# A nanobody against a DUF4864 protein

The starting design is a 114-residue nanobody that sits against a largely helical face of a DUF4864 domain-containing protein from Rhodospirillales.

Target sequence: MVGVIQKQLDAFQGDRAAEAFGYASPGIQQMFGTPDNFLAMVRQGYAPVYRPRSVDFRELVTREGRIVQKVLFVGPDGVPVIAEYFMQRQPDGSWRIDGCRLDRSGDESA

Starting nanobody: QVQLQESGGGLVQAGGSLRLSCAASGSSFEDFAMGWYRQAPGKQREFVAISPGSPLFAAGSVKGRFTISRDNAKNTVYLQMNSLEPEDTAVYYCNVYEESVLYWGQGTQVTVSA

Computed backbone of the complex, before any changes:
């Protein structure tokens, strides 16, 4: 699971949209449509994931029956944020990212 | 379980505007991606726009003529379509990705006359 997340982060560093998109689950791929749109959305809304200053893999937890890998990011602005990666196991036993939530603690939702 | 109801479609002259709405029922969808696809006759379903949800930032769309927005209090997503062209004629479908399940609405017809 960490390996899949790290590979996607590396793909973002090189702006390799198709590669990064390939680590997303089929459902996420369908929601975002194309690799270029996916990368554009990450650039716009997920700066800590797109260009992290640091990446610290934290605990793996189960939440409502879903497997979640927590990752502490420090983004370009120097502000730490916890990301929750919802992981989906594929039929072939491989893992893909079925969602990523940043802990925004309620103040930016408006 | 999840029910999606699109509205706002219809017949419009080229250059005109329409605003589509999609209301979701069931549970709060603030954290879930919602979006729009379209399908013209004889073509494959085509991505139009996405609102990724909180804390995700909005909006991939077909060119700058279409704008997606969301009202989380109403579990509703909107598609503002401006400068419509005949090639925008299609059935427009709302979707939501809720806990690994992709749900679709029934669609609303948009017809753009030349």
């Amino acid at each position: 699971m960490v390996g899949v997340i790290q590979k996607q982060l590396d793909a973002f560093q090189g702006d390799r949209a198709a590669e990064a998109f390939g680590y997303a689950s089929p459902g996420i791929q369908q929601m975002f449509g194309t690799p270029d749109n996916f990368l554009a959305m990450v650039r716009q809304g997920y700066a800590p994931v797109y260009r992290p200053r640091s990446v610290d893999f934290r605990e793996l937890v189960t939440r409502e029956g879903r497997i979640v890998q927590k990752v502490l990011f420090v983004g370009p602005d120097g502000v730490p944020v916890i990301a929750e990666y919802f992981m989906q196991r594929q039929p072939d036993g491989s893992w893909r990212i079925d969602g990523c939530r940043l802990d925004r603690s309620g103040d930016e939702s408006a | 379980q999840v029910q999606l109801q699109e509205s706002g479609g219809g017949l419009v002259q080229a250059g005109g505007s329409l605003r589509l709405s999609c209301a979701a029922s069931g549970s709060s969808f603030e954290d879930f991606a919602m979006g729009w696809y379209r399908q013209a006759p004889g073509k494959q379903r085509e991505f139009v726009a996405i609102s990724p949800g909180s804390p995700l930032f909005a909006a991939g769309s077909v060119k700058g003529r279409f704008t997606i927005s969301r009202d989380n209090a109403k579990n509703t997503v909107y598609l503002q379509m401006n400068s419509l062209e005949p090639e925008d004629t299609a059935v427009y479908y709302c979707n939501v990705y809720e806990e690994s399940v992709l749900y679709w609405g029934q669609g609303t017809q948009v017809t753009v006359s030349a």

Numbering is sequential along each chain and follows no antibody scheme. The binder's CDR3 covers target G27 to M31 and reaches a strand at target D98. Framework residues Y37 and F47 lie alongside, while CDR2 extends from target M31 and F32 toward Y46. All structures here are computed, and each effect comes from comparing predicted interfaces, with nothing measured.

## The helix around target M31

When Y97A is applied, contact with the target should weaken greatly. In the starting design, this CDR3 tyrosine rests against target G27, I28, M31 and D98 and hydrogen-bonds to D98. Alanine has neither the ring nor the hydroxyl, and the mutant cannot be placed on the target with confidence. The starting design remains the parent sequence, the best so far and the basis for the next swap.

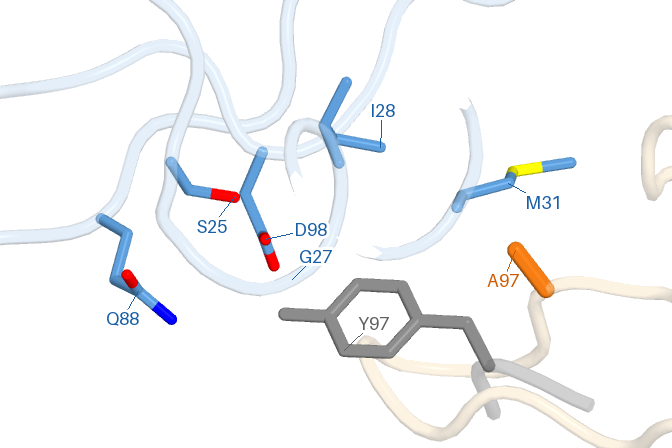
Y97A beside target G27, I28, M31 and D98, with the old side chain in gray, the new one in orange and target residues in blue. These views use one predicted model apiece and draw its polar contacts as dashes; the text follows the consensus of the predictions, so the two can differ.

G35F likely makes the binder neither tighter nor looser than the parent sequence. The CDR1 glycine only grazes target M31, whereas phenylalanine reaches M31, F32 and M41. The pose shifts, however: binder F47 leaves target F32 and G33, and the framework's hydrogen bonds to the target backbone rearrange. Gains and losses may cancel, and the swap is not kept.

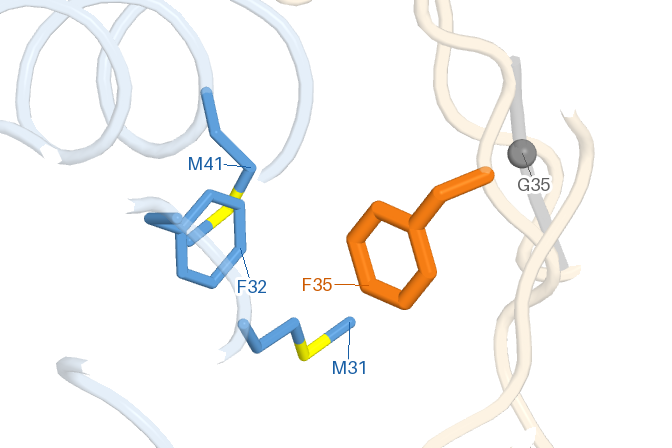
G35F with target M31, F32 and M41, the old binder laid onto the new pose.

## CDR2 and the surface from target N37 to Y46

What is modeled next is P55A, and it appears to enhance binding. The CDR2 proline leans on target L102, while alanine merely brushes target G45 and Y46. The gains lie elsewhere, as the backbone of binder P52 hydrogen-bonds to target Y46 and binder Y37 bonds to the backbone of target M31 and G33. Removing proline's rigid ring may let the loop, and the binder with it, settle more comfortably. This mutant becomes the parent sequence.

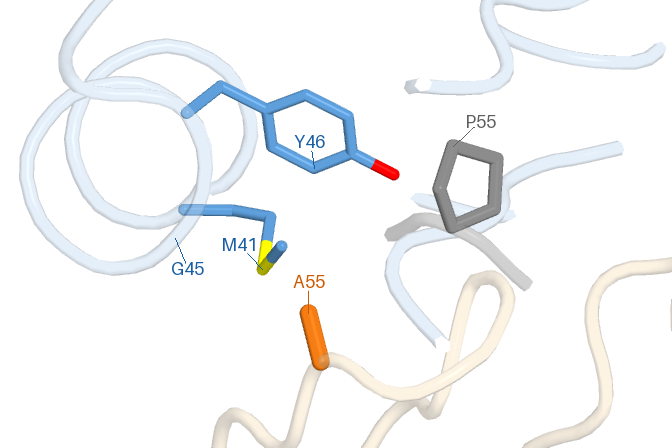
P55A with target M41, G45 and Y46, the old binder laid onto the new pose.

With F57A applied, the hold on the target should weaken. In the parent sequence this CDR2 ring lies across target N37, A40 and M41, but alanine finds no lasting contact. The pose shifts, and although binder L56 reaches target Y46, the hydrogen bonds that came with P55A disappear. The ring seems to brace the binder against this helix, and it stays.

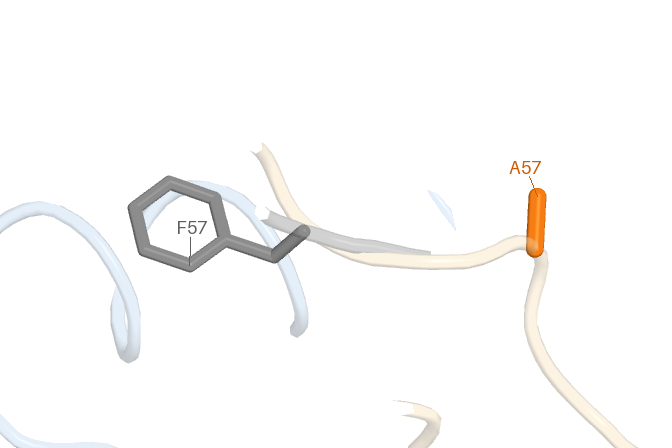
F57A, the old binder laid onto the new pose, with no target residue near enough to draw.

P52T likely makes the nanobody a tighter binder than the parent sequence. Proline touches target F32 and M41 and can hydrogen-bond to Y46 only through its backbone. Threonine gives up F32 but keeps M41 and a bond to Y46. Nearby, binder S54 now settles against target Y46 and L102 and bonds to the latter's backbone. A small, partly polar side chain on a freer backbone plausibly suits this mixed surface. T52 is carried forward with A55.

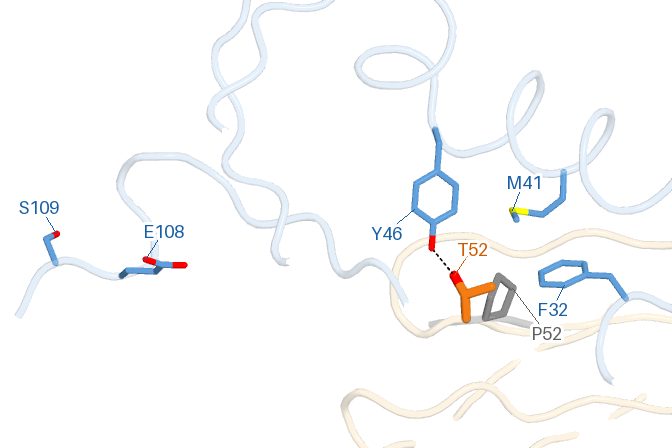
P52T with target F32, M41, Y46, E108 and S109.

The next modeled swap is T52D, which appears to impair binding. Aspartate still meets target M41 and hydrogen-bonds to Y46, and binder I50 gains contact with M41, but binder Y37 loses its bond to the backbone of target M31. Since the local contacts survive, the cost may lie in stripping water from a charged group beside methionine and an aromatic ring. Threonine stays.

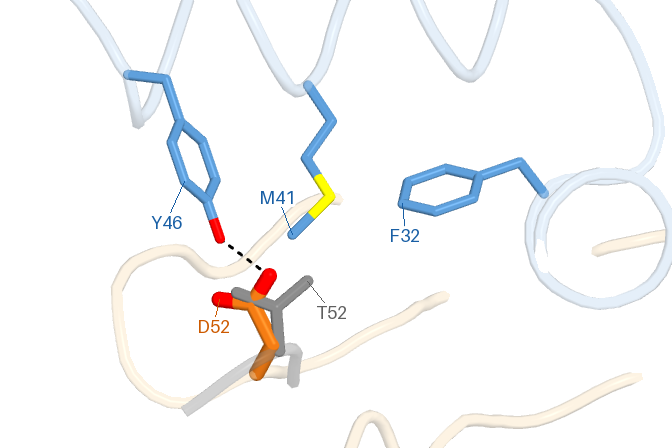
T52D with target F32, M41 and Y46.

When F57A is applied again, now alongside T52, binding should weaken sharply. Alanine retains target M41 but cannot reach N37 or A40. Hydrogen bonds also go, from binder Y37 to the backbone of target G33 and from the backbone of binder L56 to target Q44. The revised loop apparently still depends on the broad ring, so the parent sequence stands.

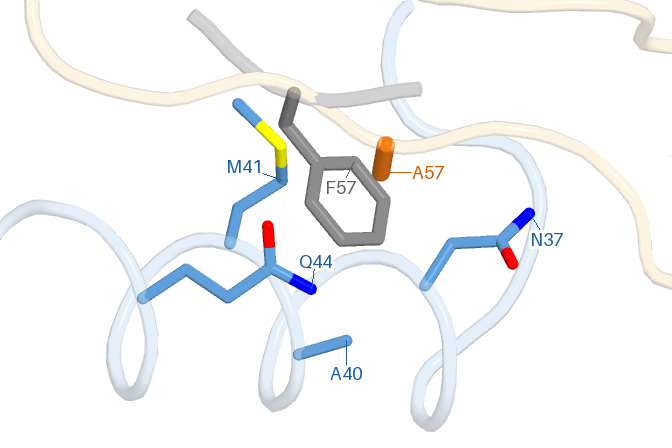
F57A with target N37, A40, M41 and Q44.

## CDR1, CDR3 and the target's charged patch

D31N likely leaves the binder about as tight as the parent sequence. The CDR1 aspartate forms a salt bridge with target R101, and asparagine lies against the same arginine with a hydrogen bond. A neutral partner seems to serve about as well as a charged one here, and D31 is retained.

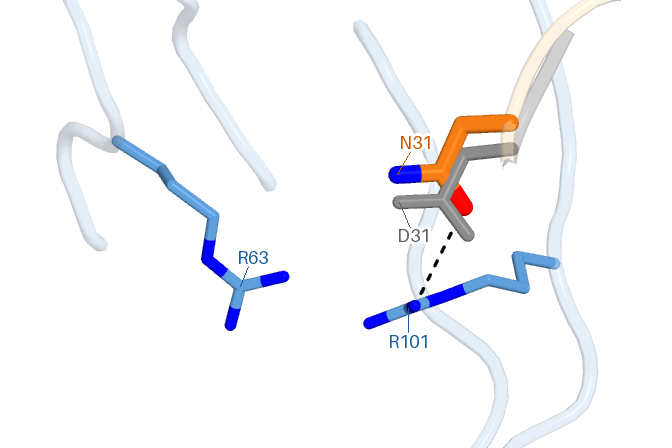
D31N with target R63 and R101.

A33L and E99R are modeled together, and the pair appears to enhance binding. In CDR1, alanine scarcely reaches target M31, while leucine fits against both I28 and M31. In CDR3, glutamate sits near the like charge of target E64, whereas arginine forms a salt bridge with E64 and hydrogen-bonds to its backbone. It also lies along target R66, despite their shared positive charge. Added nonpolar contact and better charge pairing could each help, but neither swap is tested alone. Both enter the parent sequence.

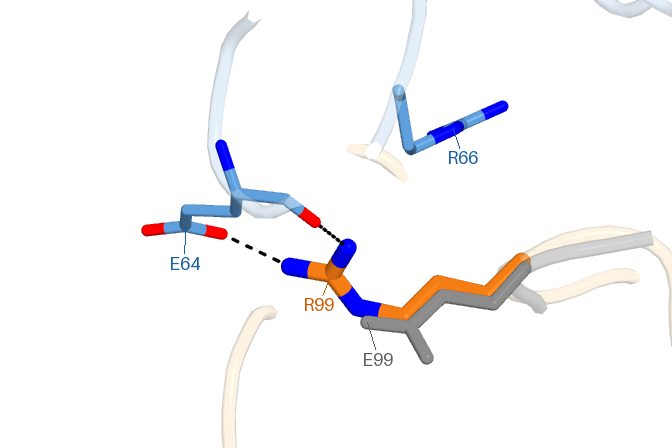
E99R with target E64 and R66.

When D31G is applied, predicted binding persists essentially unchanged. Binder D31 by now forms salt bridges with target R63 and R101 and touches F86, and glycine keeps none of this. Exposed charges are well solvated by water, which may explain why pairing them yields so little here. The swap is not carried forward.

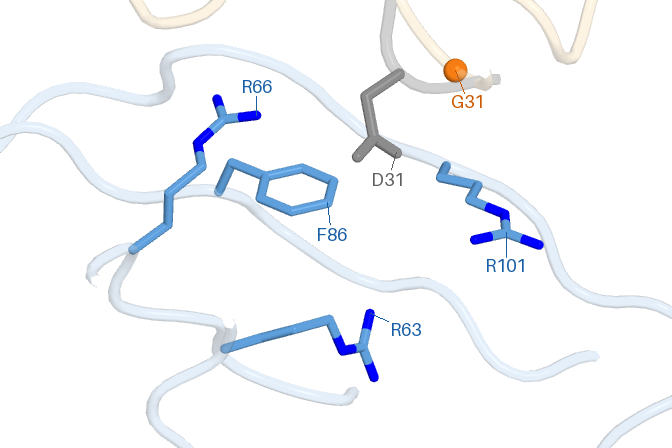
D31G with target R63, R66, F86 and R101.

## The central helix and the CDR2 flank

A58Y likely makes the nanobody a far looser binder than the parent sequence. Neither residue at this CDR2 position keeps steady contact with the target, so there is no direct explanation. Elsewhere, binder L33 loses target I28, and binder Y37 loses both its contact with target M31 and its bond to the Q30 backbone. The bulky ring may disturb the binder's own surface. Alanine stays.

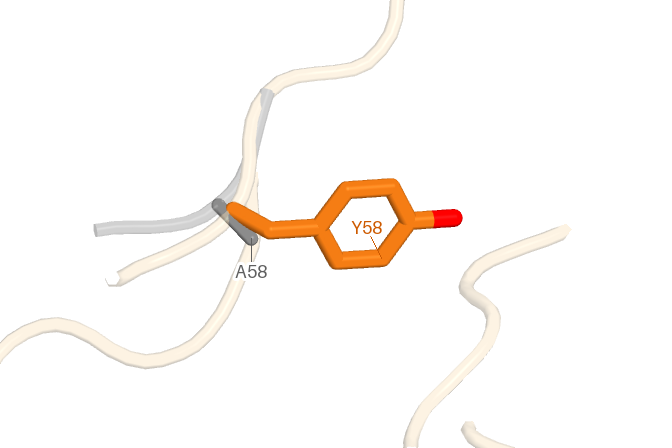
A58Y, with no target residue near enough to draw.

What is modeled in this case is Y97G, and it appears to impair binding severely. The tyrosine's contacts with target G27, I28 and D98 vanish, leaving only a faint touch on M31. Binder R99 also loses its salt bridge to target E64, and a new hydrogen bond from binder S100 to target S25 does not compensate. As with alanine, the likely problem is that nothing replaces a side chain spanning helix and strand. Y97 remains.

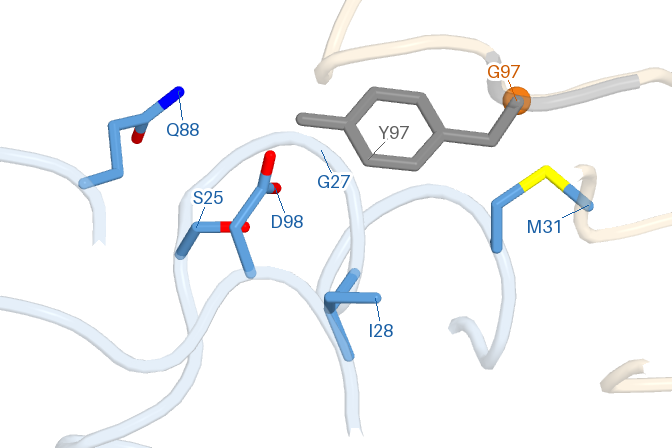
Y97G with target S25, G27, I28, M31 and D98.

With L56F applied, contact with the target should weaken. The backbone hydrogen bond from this CDR2 position to target Q44 survives, but leucine's contacts with target E108 and S109 do not. Binder Y37 also loses its hold on target M31. A flat ring may fit beside the target's tail less well than a branched chain, and leucine is kept.

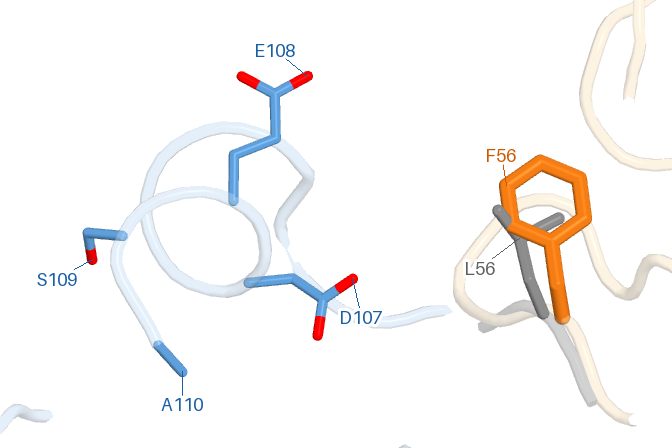
L56F with target D107, E108, S109 and A110.

L102W likely makes the binder much looser than the parent sequence. The binder's L102, in CDR3, rests on target Q30 and M31, and tryptophan keeps both while adding G27. These contacts do not explain the decline, though the large indole may be hard to accommodate against the helix. The swap is dropped.

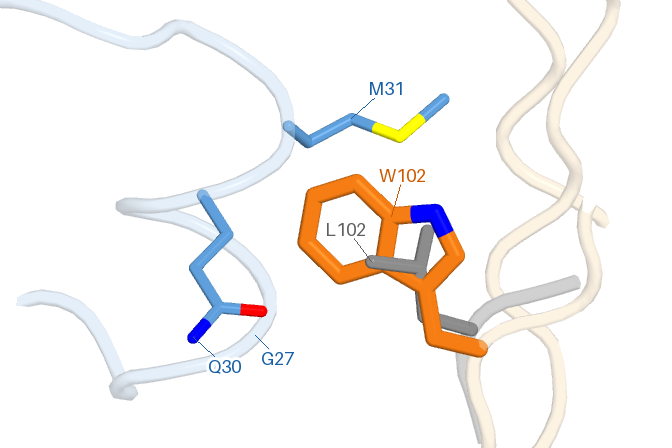
Binder swap L102W with target G27, Q30 and M31.

The modeled swap A55Q appears to impair binding. In the parent sequence, alanine now sits against target G45 and Y46. Glutamine keeps both and hydrogen-bonds to the G45 backbone, and binder F47 gains target M31. However, binder L33 loses target I28, and binder Y37 no longer touches or bonds to M31. The longer side chain may buy its local bond at the expense of the central fit, and A55 stays.

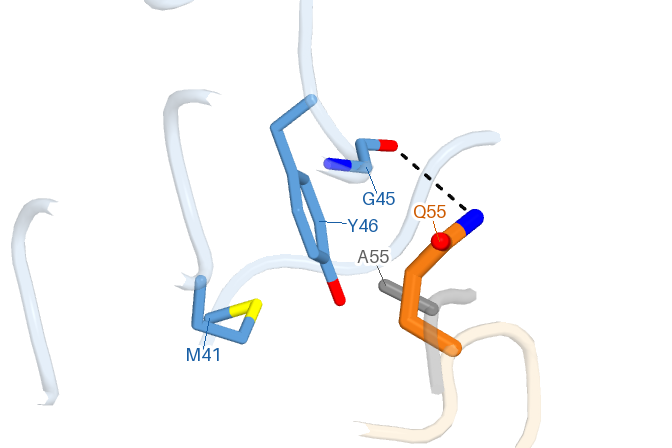
A55Q with target M41, G45 and Y46.

When D31G and L56Y are applied together, binding should weaken. Glycine again gives up target R63, F86 and R101, while tyrosine keeps the backbone bond to target Q44 but loses E108 and S109. Binder Y37 also parts from target M31, and binder F57 from target Q44. Because D31G alone changes little in this same parent sequence, L56Y is the likelier cause, in keeping with L56F. Neither swap is kept.

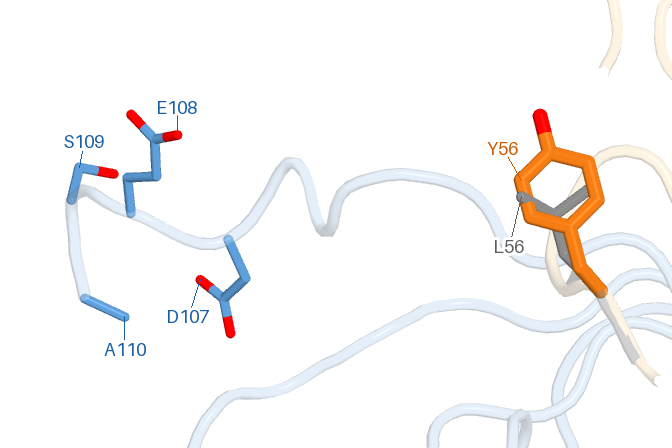
L56Y with target D107, E108, S109 and A110.

## The interface as a whole

The best design carries A33L, P52T, P55A and E99R. It is predicted to bind far better than the starting design, and its interface is modeled with confidence.

Final nanobody: QVQLQESGGGLVQAGGSLRLSCAASGSSFEDFLMGWYRQAPGKQREFVAISTGSALFAAGSVKGRFTISRDNAKNTVYLQMNSLEPEDTAVYYCNVYERSVLYWGQGTQVTVSA

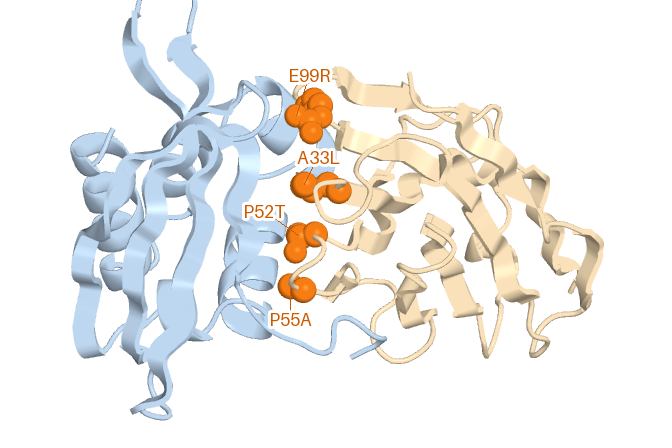
The final complex, with the target in pale blue, the binder in pale orange and the side chains that differ from the start as orange spheres.

The predictions favor a binder that surrounds target M31 with well-fitted, largely nonpolar side chains, here L33, Y37, I50, Y97 and L102, with Y37 also bonding to the target backbone. Aromatic residues appear to anchor the interface: tyrosine at binder position 97 links the central helix to target D98, and phenylalanine at 57 covers target N37, A40 and M41.

In CDR2, they favor threonine at 52 and alanine at 55 over the original prolines, along with leucine at 56 and alanine at 58. Leucine at binder position 33 and arginine at 99, facing target I28 and E64 respectively, are favored as a pair. Binder position 31 tolerates losing its charge.

The changes predicted to hurt are trimming the binder's rings at 57 or 97, placing aspartate at 52 or glutamine at 55, and introducing aromatic bulk at 56, 58 or 102. On this surface, an added local contact is no assurance of better predicted binding, and it has to be weighed against the fit around target M31.